# Substitutions in a minibinder against LexA repressor

The starting design was an 89-residue minibinder with a short strand near its N-terminus, followed by helices. It had no reliably predicted position on its target, LexA repressor. All structures and binding effects described here came from evaluating computed interfaces, and none was measured.

Target sequence: MKLSPLYGHGVACGFPSPADDHKEAALSLDEHLISKPAATFMARANGDSMMGLGIFDKDLLIVDRSLTPAHGDVVVVALDGQLTCKVLDQQQGRLLSANDDYAPIPIWEGQELIVEGVVKASVRYHRPR

Starting binder sequence: SNNEVEIVQELNFESEEQKELFEKIQKKLEKIVKKKGRKLSIKEKKELMKKVFDEEIKKVKNPKVVAWFKDYHLHVLMLKLRFMIKAQQ

Co-folded model of the target and the binder:
């Protein structure tokens, strides 16, 4: 069973029939991935700290500011004046990389840290643009 | 090079009035930040940006321009402005 687009297969499941598909809005990647456009921004990941979650150098991140961050979320944070992508560990109060080469970053009260949004999805290009 | 994330979304102004307002806000923020002569915290930058934005948007009479800035692009605009003024420090 194989999907050519995001919707090309869910045909028996979620892909609309060709004849009466009122789900053209659901076939759009914008509408599928961006439920709240006014709260969403796109960013590019750099480096390899998130490889364990399939987020590689130069990948596009779809970031939603309307979501309340929860334990285990992939987040974009402003840390020491720079944006970075990490996993939120609310149980131990730290930020984790998805790469064993990077140590966890403790969150402490004097630290200037702002969660800018939750990463809903990432996009990896396999052809140069 | 330290696994940074870059904002890549472009600002697609629909009118010259929108572009002029954004540039006016940007220039005003740049002047204020330069005059301070010190690095501002993220909280201070957010407060300053909101103050300047609120002051300038009150002067705008065209409701489509106001809506465009508030409904779709505000958070992206504020994020981009914050990082543009970081580059001046």
């Amino acid at each position: 069973m194989k999907l050519s687009p995001l919707y090309g297969h869910g045909v028996a499941c979620g892909f609309p029939s060709p004849a009466d598909d009122h789900k053209e809005a659901a076939l759009s990647l914008d509408e599928h991935l961006i439920s709240k456009p006014a709260a969403t921004f796109m960013a590019r990941a750099n480096g390899d700290s998130m490889m364990g979650l399939g987020i590689f150098d130069k990948d596009l991140l779809i970031v939603d500011r309307s979501l309340t961050p929860a334990h285990g979320d992939v987040v974009v944070v402003a840390l020491d004046g720079q944006l970075t992508c990490k996993v939120l560990d609310q149980q131990q109060g730290r930020l984790l990389s998805a790469n064993d080469d990077y140590a966890p970053i403790p969150i402490w009260e004097g630290q200037e840290l702002i969660v800018e949004g939750v990463v809903k999805a990432s996009v990896r290009y396999h052809r140069p643009r | 090079s330290n696994n940074e994330v870059e904002i890549v979304q472009e600002l697609n102004f629909e009118s010259e009035e929108q572009k002029e307002l954004f540039e006016k806000i940007q220039k005003k923020l740049e002047k204020i930040v330069k005059k301070k002569g010190r690095k501002l915290s993220i909280k201070e930058k957010k407060e300053l940006m909101k103050k300047v934005f609120d002051e300038e948007i009150k002067k705008v009479k065209n409701p489509k321009v106001v809506a465009w800035f508030k409904d779709y692009h505000l958070h992206v605009l504020m994020l981009k402005l914050r990082f543009m003024i970081k580059a001046q420090q």

Each design was made from, and compared with, the best so far, called the incumbent. Substituted residues always belong to the binder.

## Design 1: Glu4 to Val, Glu6 to Lys, Lys43 to Glu, Lys46 to Arg

When these substitutions were introduced, the predicted verdict for binding was impairment. They removed acidic groups from the strand and reversed charges at binder positions 6 and 43. Neither version could be placed reliably on LexA, so contacts could not explain the loss.

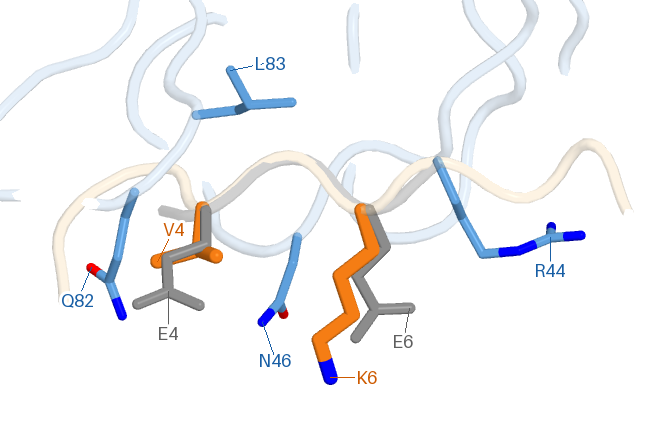
Glu4 to Val and Glu6 to Lys, with old side chains in gray, new ones in orange, and target Arg44, Asn46, Gln82 and Leu83 in blue. Each close-up shows one of several predicted models, with close polar atoms joined by dashes; some don't hold up in repeat predictions, and the text doesn't count them.

## Design 2: Glu4 to Thr, Glu6 to Ala, Ile7 to Phe, Tyr72 to Lys

As a result of these substitutions, predicted affinity decreased. The strand lost negative charge and gained an aromatic ring, while the third helix traded a ring for a positive charge. With the binding geometry unresolved, no single cause could be identified.

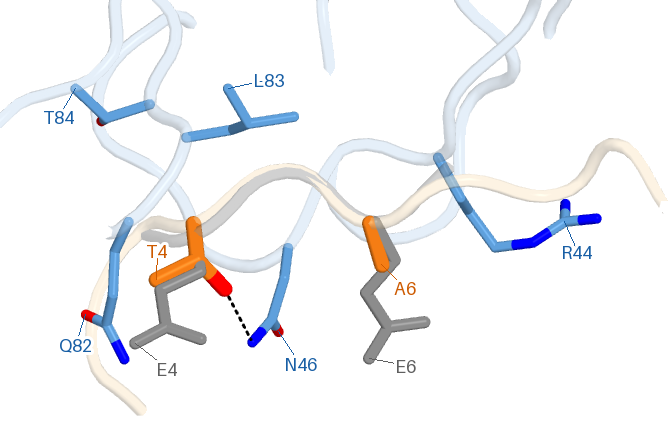
Glu4 to Thr and Glu6 to Ala, with target Arg44, Asn46, Gln82, Leu83 and Thr84.

## Design 3: Val5 to Lys, His75 to Arg

Lysine was placed in the strand and arginine in the third helix, and the computed outcome for binding was a decline. Long, charged side chains are costly to bury, but there was no dependable interface to show whether that applied here.

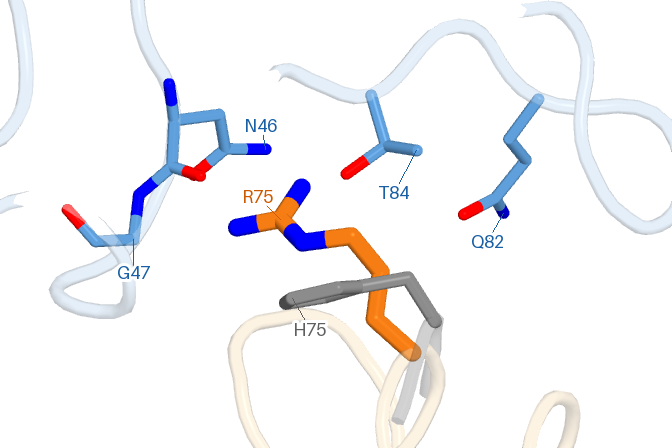
His75 to Arg, with the old binder laid onto the new pose and target Asn46, Gly47, Gln82 and Thr84 drawn.

## Design 4: Glu6 to Tyr, Gln9 to His, Asp71 to Tyr, Tyr72 to Leu

This combination weakened modelled affinity for the target. Aromatic rings replaced acids in the strand and third helix, alongside a new loop histidine and helical leucine. The binder's placement stayed uncertain, leaving the result unexplained.

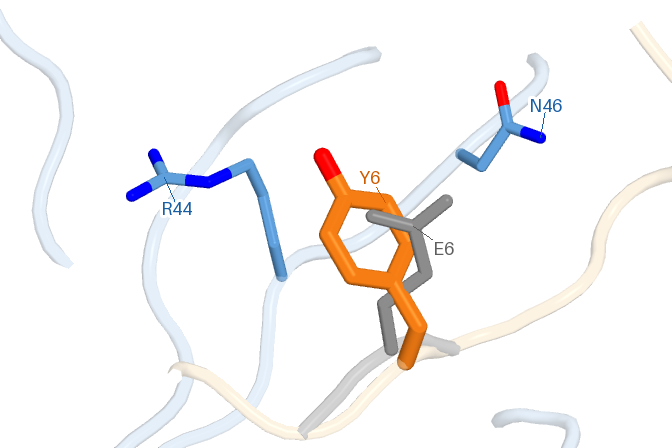
Glu6 to Tyr, with target Arg44 and Asn46.

## Design 5: Val5 to Leu, Glu6 to Arg, Ile42 to Thr, Phe83 to Ile

In the computational screen, these substitutions were predicted to weaken binding. The strand became bulkier and more positive, and the second and third helices each lost hydrophobic bulk. No trustworthy contacts were available to separate these effects.

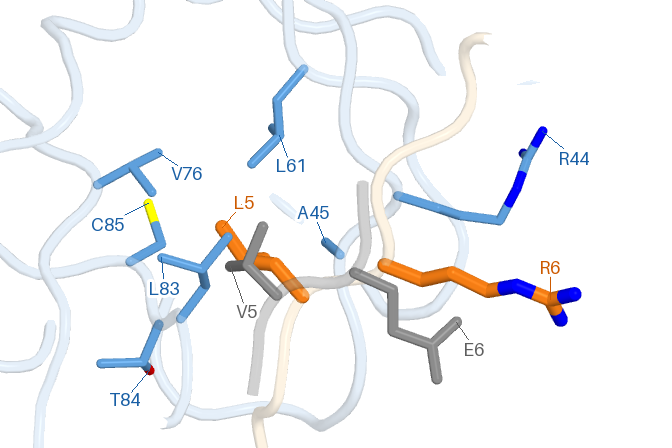
Val5 to Leu and Glu6 to Arg, with target residues including Arg44, Leu61, Val76 and Leu83.

## Design 6: Asn3 to Tyr, Glu4 to Arg, Ser41 to Asn, Leu79 to Phe

With these substitutions in place, binding was predicted to be impaired. Every replacement was larger than the original, whether in a loop, the strand or the third helix. Without a settled arrangement on LexA, crowding remained only a guess.

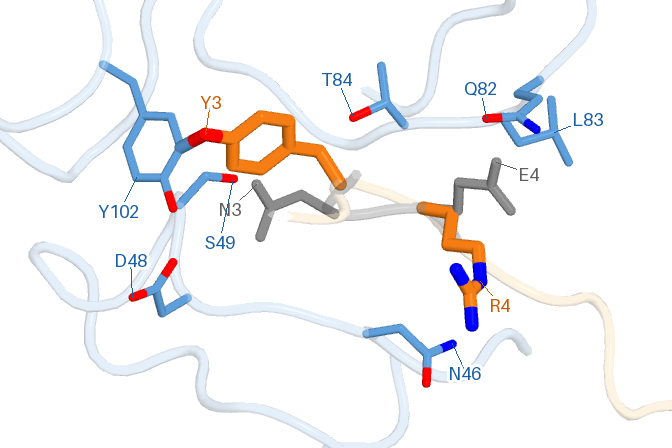
Asn3 to Tyr and Glu4 to Arg, with target residues including Asn46, Ser49, Gln82 and Tyr102.

## Design 7: Glu4 to Arg, Asp71 to Asn

Following this pair of substitutions, predicted affinity held about level. Reversing a strand charge and neutralizing an acid in the third helix made the binder more positive but gave it no defined site. The starting design remained the incumbent.

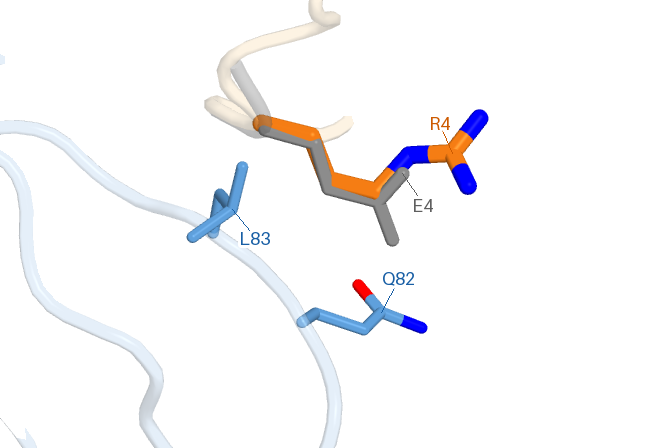
Glu4 to Arg, with target Gln82 and Leu83.

## Design 8: Glu4 to Thr, Val5 to Trp

Neighboring strand residues were changed to threonine and tryptophan, and computed binding declined. Threonine generally suits strands, while tryptophan needs much more room than valine. The complex was too uncertain to show which mattered.

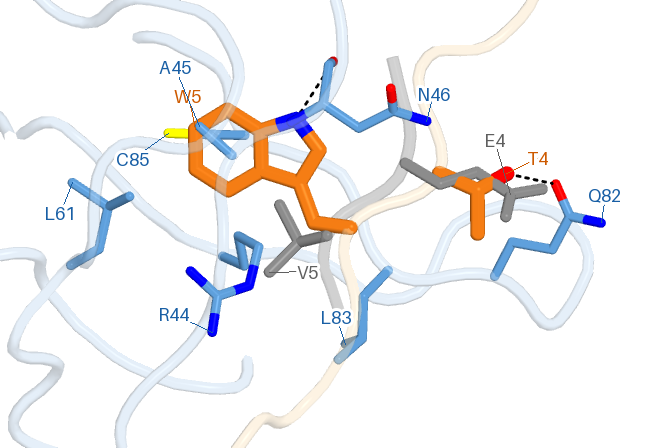
Val5 to Trp and Glu4 to Thr, with target residues including Arg44, Leu61, Leu83 and Cys85.

## Design 9: Glu4 to Phe, Ile42 to Asp

This pair improved predicted affinity for the target, and the design became the incumbent. The binder now had a well-defined position. Its Phe4 lay against target Asn46 and Gln82 and formed a backbone hydrogen bond with that asparagine. In the second helix, binder Asp42 only grazed target Ala78, Gly81 and Ile114.

Phenylalanine favors strand conformations and offers a broad packing surface, so it may have helped seat the strand. However, neither substitution was tested alone, and both were carried forward.

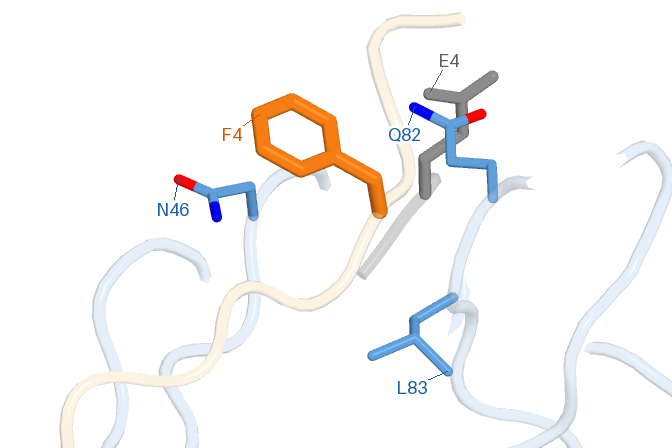
Glu4 to Phe, with target Asn46, Gln82 and Leu83.

## Design 10: Asn3 to Arg, Lys86 to Asn

These substitutions were predicted to weaken binding greatly. In the incumbent, loop residue Asn3 hydrogen-bonded with target Asp48, Ser49, Thr84 and Tyr102, whereas binder Lys86 merely brushed target Asp80, Gly81 and Gln82. The variant had no reliable placement. Arginine may have been too long for the polar site that held asparagine, although the helix substitution could also have contributed.

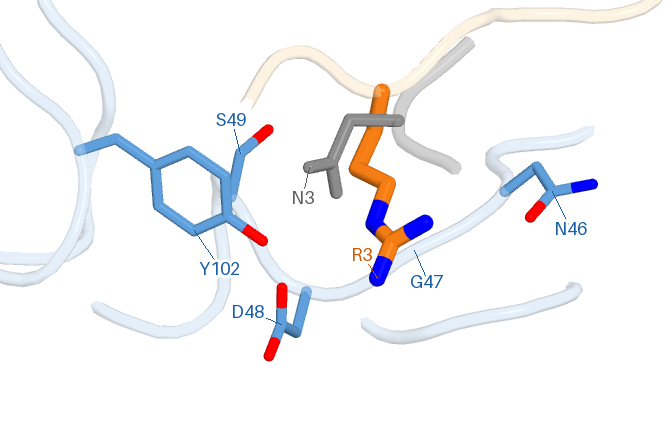
Asn3 to Arg, with target Asn46, Gly47, Asp48, Ser49 and Tyr102.

## Design 11: Asn3 to Ile, Val5 to Asp, Glu10 to Ile, Arg82 to Lys

When this set was introduced, the predicted verdict for binding was severe impairment, and the interface became undefined. Binder Val5 had nestled among target Leu61, Val76, Leu83, Thr84 and Cys85, a largely hydrophobic pocket likely to disfavor aspartate. Isoleucine at position 3 could not supply asparagine's side-chain hydrogen bonds. Binder Arg82 had formed a salt bridge with target Glu116, while Glu10 had no persistent partner, so several explanations were plausible.

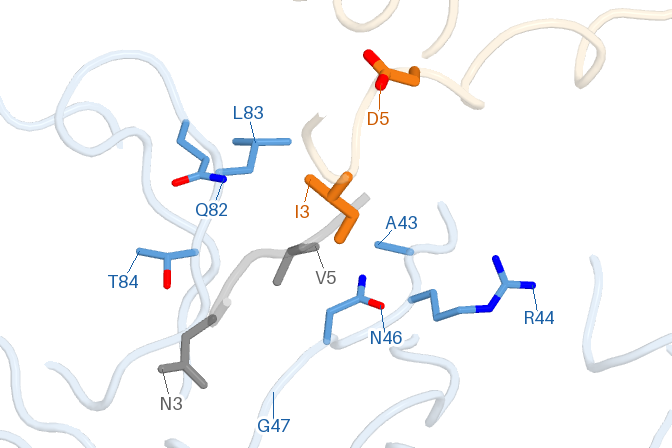
Asn3 to Ile and Val5 to Asp, laid onto the earlier design's pose, with target residues including Arg44, Asn46, Leu83 and Thr84.

## Design 12: Ile7 to Tyr, Lys46 to Val

As a result of this pair, modelled affinity decreased, and the binder's position became uncertain. Its strand residue Ile7 had rested on target Leu83, while its Lys46 only skimmed target Ile114. Replacing a compact aliphatic group with a larger, hydroxyl-bearing ring may have spoiled the fit against the leucine.

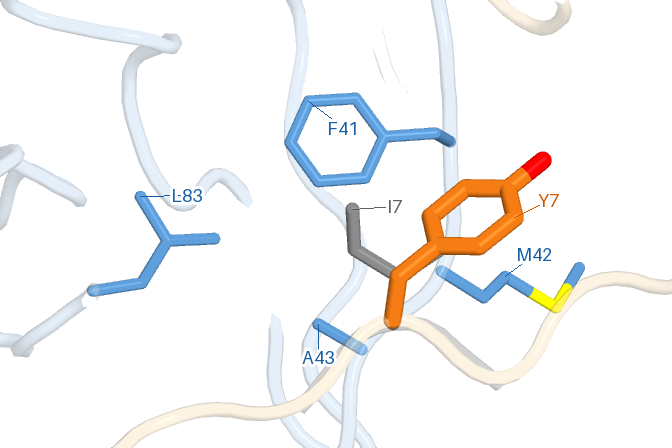
Ile7 to Tyr, with target Phe41, Met42, Ala43 and Leu83.

## Design 13: Glu6 to Asp, Leu79 to Ala

Both side chains were shortened, and the computed outcome for binding was a steep decline. Binder Glu6 had engaged target Arg44 through backbone pairing, packing and a salt bridge, and had hydrogen-bonded to target Asn46. Binder Leu79 had leaned on target Phe41 and Glu116. No dependable interface remained. Aspartate kept the charge but perhaps lacked the reach, and alanine may have left a gap beneath the third helix.

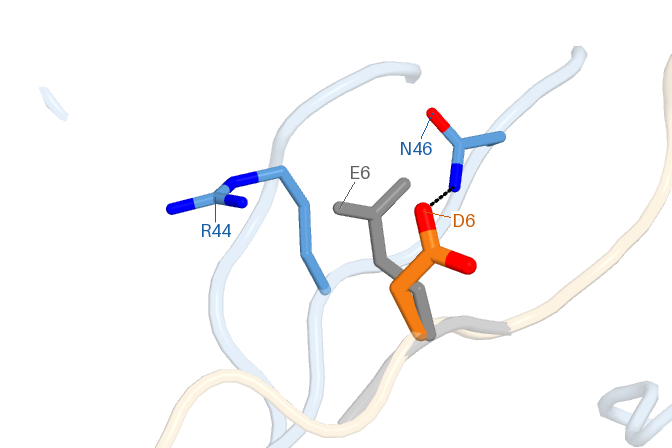
Glu6 to Asp, with target Arg44 and Asn46.

## Design 14: Val8 to Pro, Ser41 to Asn, Tyr72 to Ile, Arg82 to Phe

This combination weakened predicted affinity and left the binding geometry unresolved. Binder Val8 had paired its backbone with target Met42 and packed along target Met42 to Arg44. Proline restricts the backbone and lacks an amide hydrogen, so it may have disturbed that pairing. Also at risk were binder Tyr72's contact with target Ala38 and Arg82's salt bridge with target Glu116. Binder Ser41 had no consistent contact.

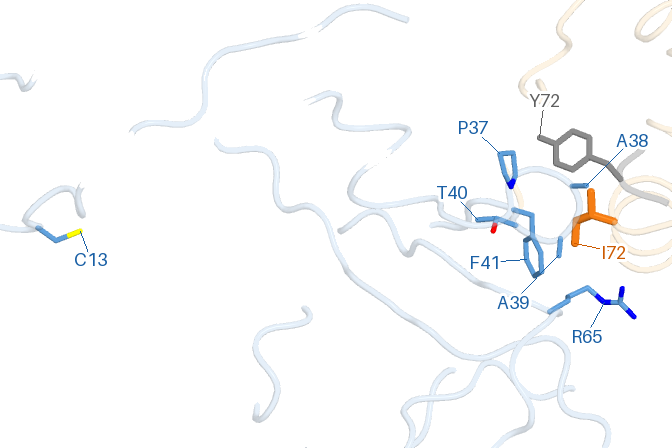
Tyr72 to Ile, with target residues including Pro37, Ala38, Phe41 and Arg65.

## Design 15: Asn3 to Asp, Lys50 to Glu, His73 to Asn, Leu77 to Ile

In the screen, these substitutions were predicted to strengthen binding, and all passed into the new incumbent. Binder Asp3 exchanged asparagine's network for a hydrogen bond to target Ser49 and a salt bridge with target Lys86. Keeping the size while adding a complementary charge was a plausible source of the gain. The helical positions 50, 73 and 77 had no lasting target contacts before or after, but indirect effects could not be excluded.

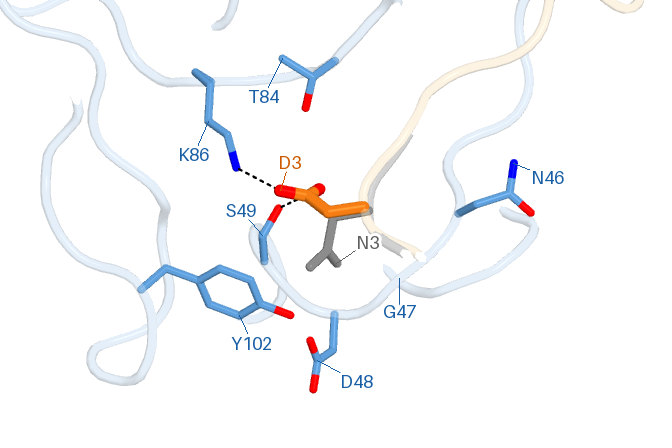
Asn3 to Asp, with target residues including Ser49, Thr84, Lys86 and Tyr102.

## Design 16: Ser1 to Gln, Asp3 to Pro, Lys39 to Leu, Lys43 to Thr

Once these substitutions were made, the predicted verdict for binding was impairment. Binder Pro3 sat against target Ser49 and Tyr102 but lost aspartate's hydrogen bond and salt bridge. Threonine at position 43 likewise gave up lysine's salt bridge with target Glu112. Faint contacts at binder positions 1 and 39 disappeared, while binder Lys46 gained packing against target Ile114. The added packing apparently did not repay the lost charge pairs.

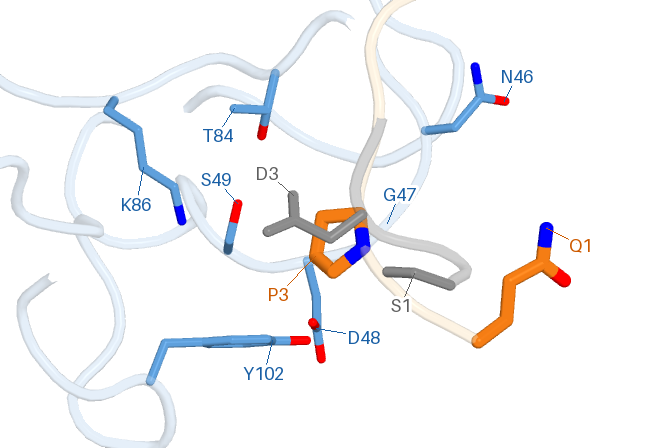
Asp3 to Pro and Ser1 to Gln, with target residues including Ser49, Lys86 and Tyr102.

## Design 17: Lys80 to Leu, Phe83 to Ile

As a result of these third-helix substitutions, predicted affinity increased greatly, and the design became the incumbent. Binder Phe83 had pressed against target Gly81, Gln82 and Leu83, yet Ile83 made no persistent contact, nor did position 80 in either form.

The binder shifted, however. Its Val5 gained packing against target Val76, and its Lys45 gained a hydrogen bond to the backbone of target Gly81. In exchange, binder Glu6 lost its hydrogen bond to target Asn46, binder Ile7 and His75 lost packing against target Phe41 and Arg65 respectively, and binder Lys46 approached the similarly charged target Arg65.

These mixed changes did not readily explain so large a gain, though better overall seating was possible. Phe83 to Ile had also appeared in design 5, so it did not guarantee improvement.

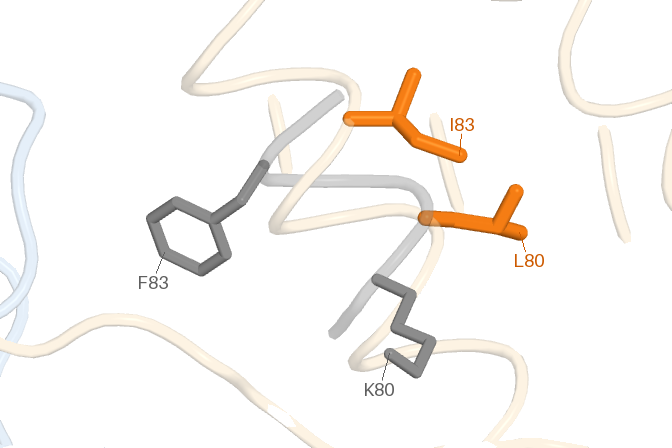
Phe83 to Ile and Lys80 to Leu, with the old binder laid onto the new pose and no target residue close enough to draw.

## Design 18: Ile7 to Phe, His75 to Leu

The binder received phenylalanine in its strand and leucine in its third helix, and computed binding declined sharply. Binder His75 had hydrogen-bonded to the backbone of target Pro37 and Thr40 while resting on target Phe41, and a leucine side chain cannot make such bonds. Phenylalanine, like tyrosine earlier, may also have fitted poorly where Ile7 met target Leu83. The variant could not be placed reliably, so both explanations remained inferences.

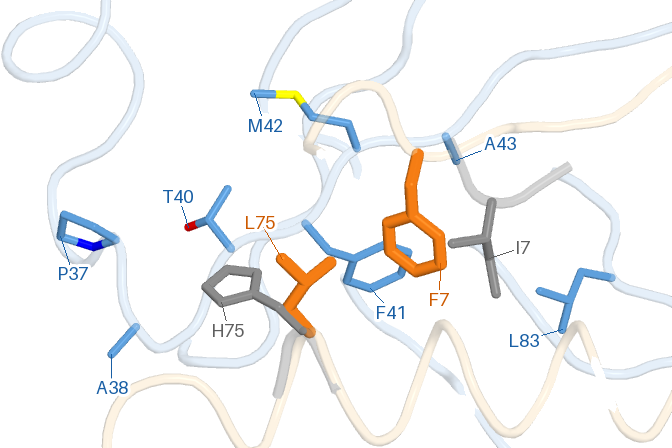
Ile7 to Phe and His75 to Leu, laid onto the earlier design's pose, with target residues including Pro37, Thr40, Phe41 and Leu83.

## The final design and the target's preferences

Design 17 was the best overall, with a confidently modelled interface and far better predicted binding than the start. It carried Asn3 to Asp, Glu4 to Phe, Ile42 to Asp, Lys50 to Glu, His73 to Asn, Leu77 to Ile, Lys80 to Leu and Phe83 to Ile.

Final binder sequence: SNDFVEIVQELNFESEEQKELFEKIQKKLEKIVKKKGRKLSDKEKKELMEKVFDEEIKKVKNPKVVAWFKDYNLHVIMLLLRIMIKAQQ

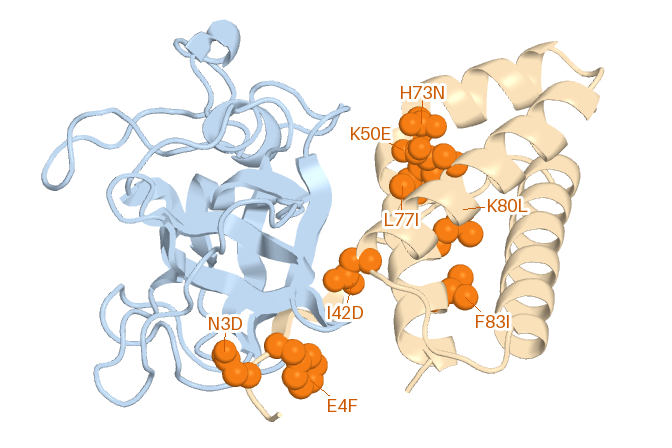
The final complex, with the target pale blue, the binder pale orange, and side chains that differ from the start as orange spheres.

The predictions favored an extended binder segment pairing its backbone with LexA's strands: binder Phe4 with target Asn46, Val5 with target Leu83, Glu6 with target Arg44, and Val8 with target Met42. Along it, they favored a short acid at position 3 near target Lys86, an aromatic ring at 4, compact hydrophobic side chains at 5, 7 and 8, and a glutamate at 6 to reach target Arg44.

The helices completed the modelled interface. Binder Leu74, His75 and Met78 covered target Phe41, with the histidine also bonding to the target backbone. Binder Leu81 and Ile85 covered target Leu83, and binder Lys43 paired with target Glu112. Aspartate at binder position 42, leucine at 80 and isoleucine at 83 accompanied gains despite little or no direct contact.

Because substitutions came in groups, individual preferences remained tentative. On balance, the predictions favored avoiding charge or extra bulk at binder position 5, aromatic rings at 7, large residues at 3, proline at 3 or 8, shorter side chains at 6 and 79, and loss of the polar interactions at 43 and 75.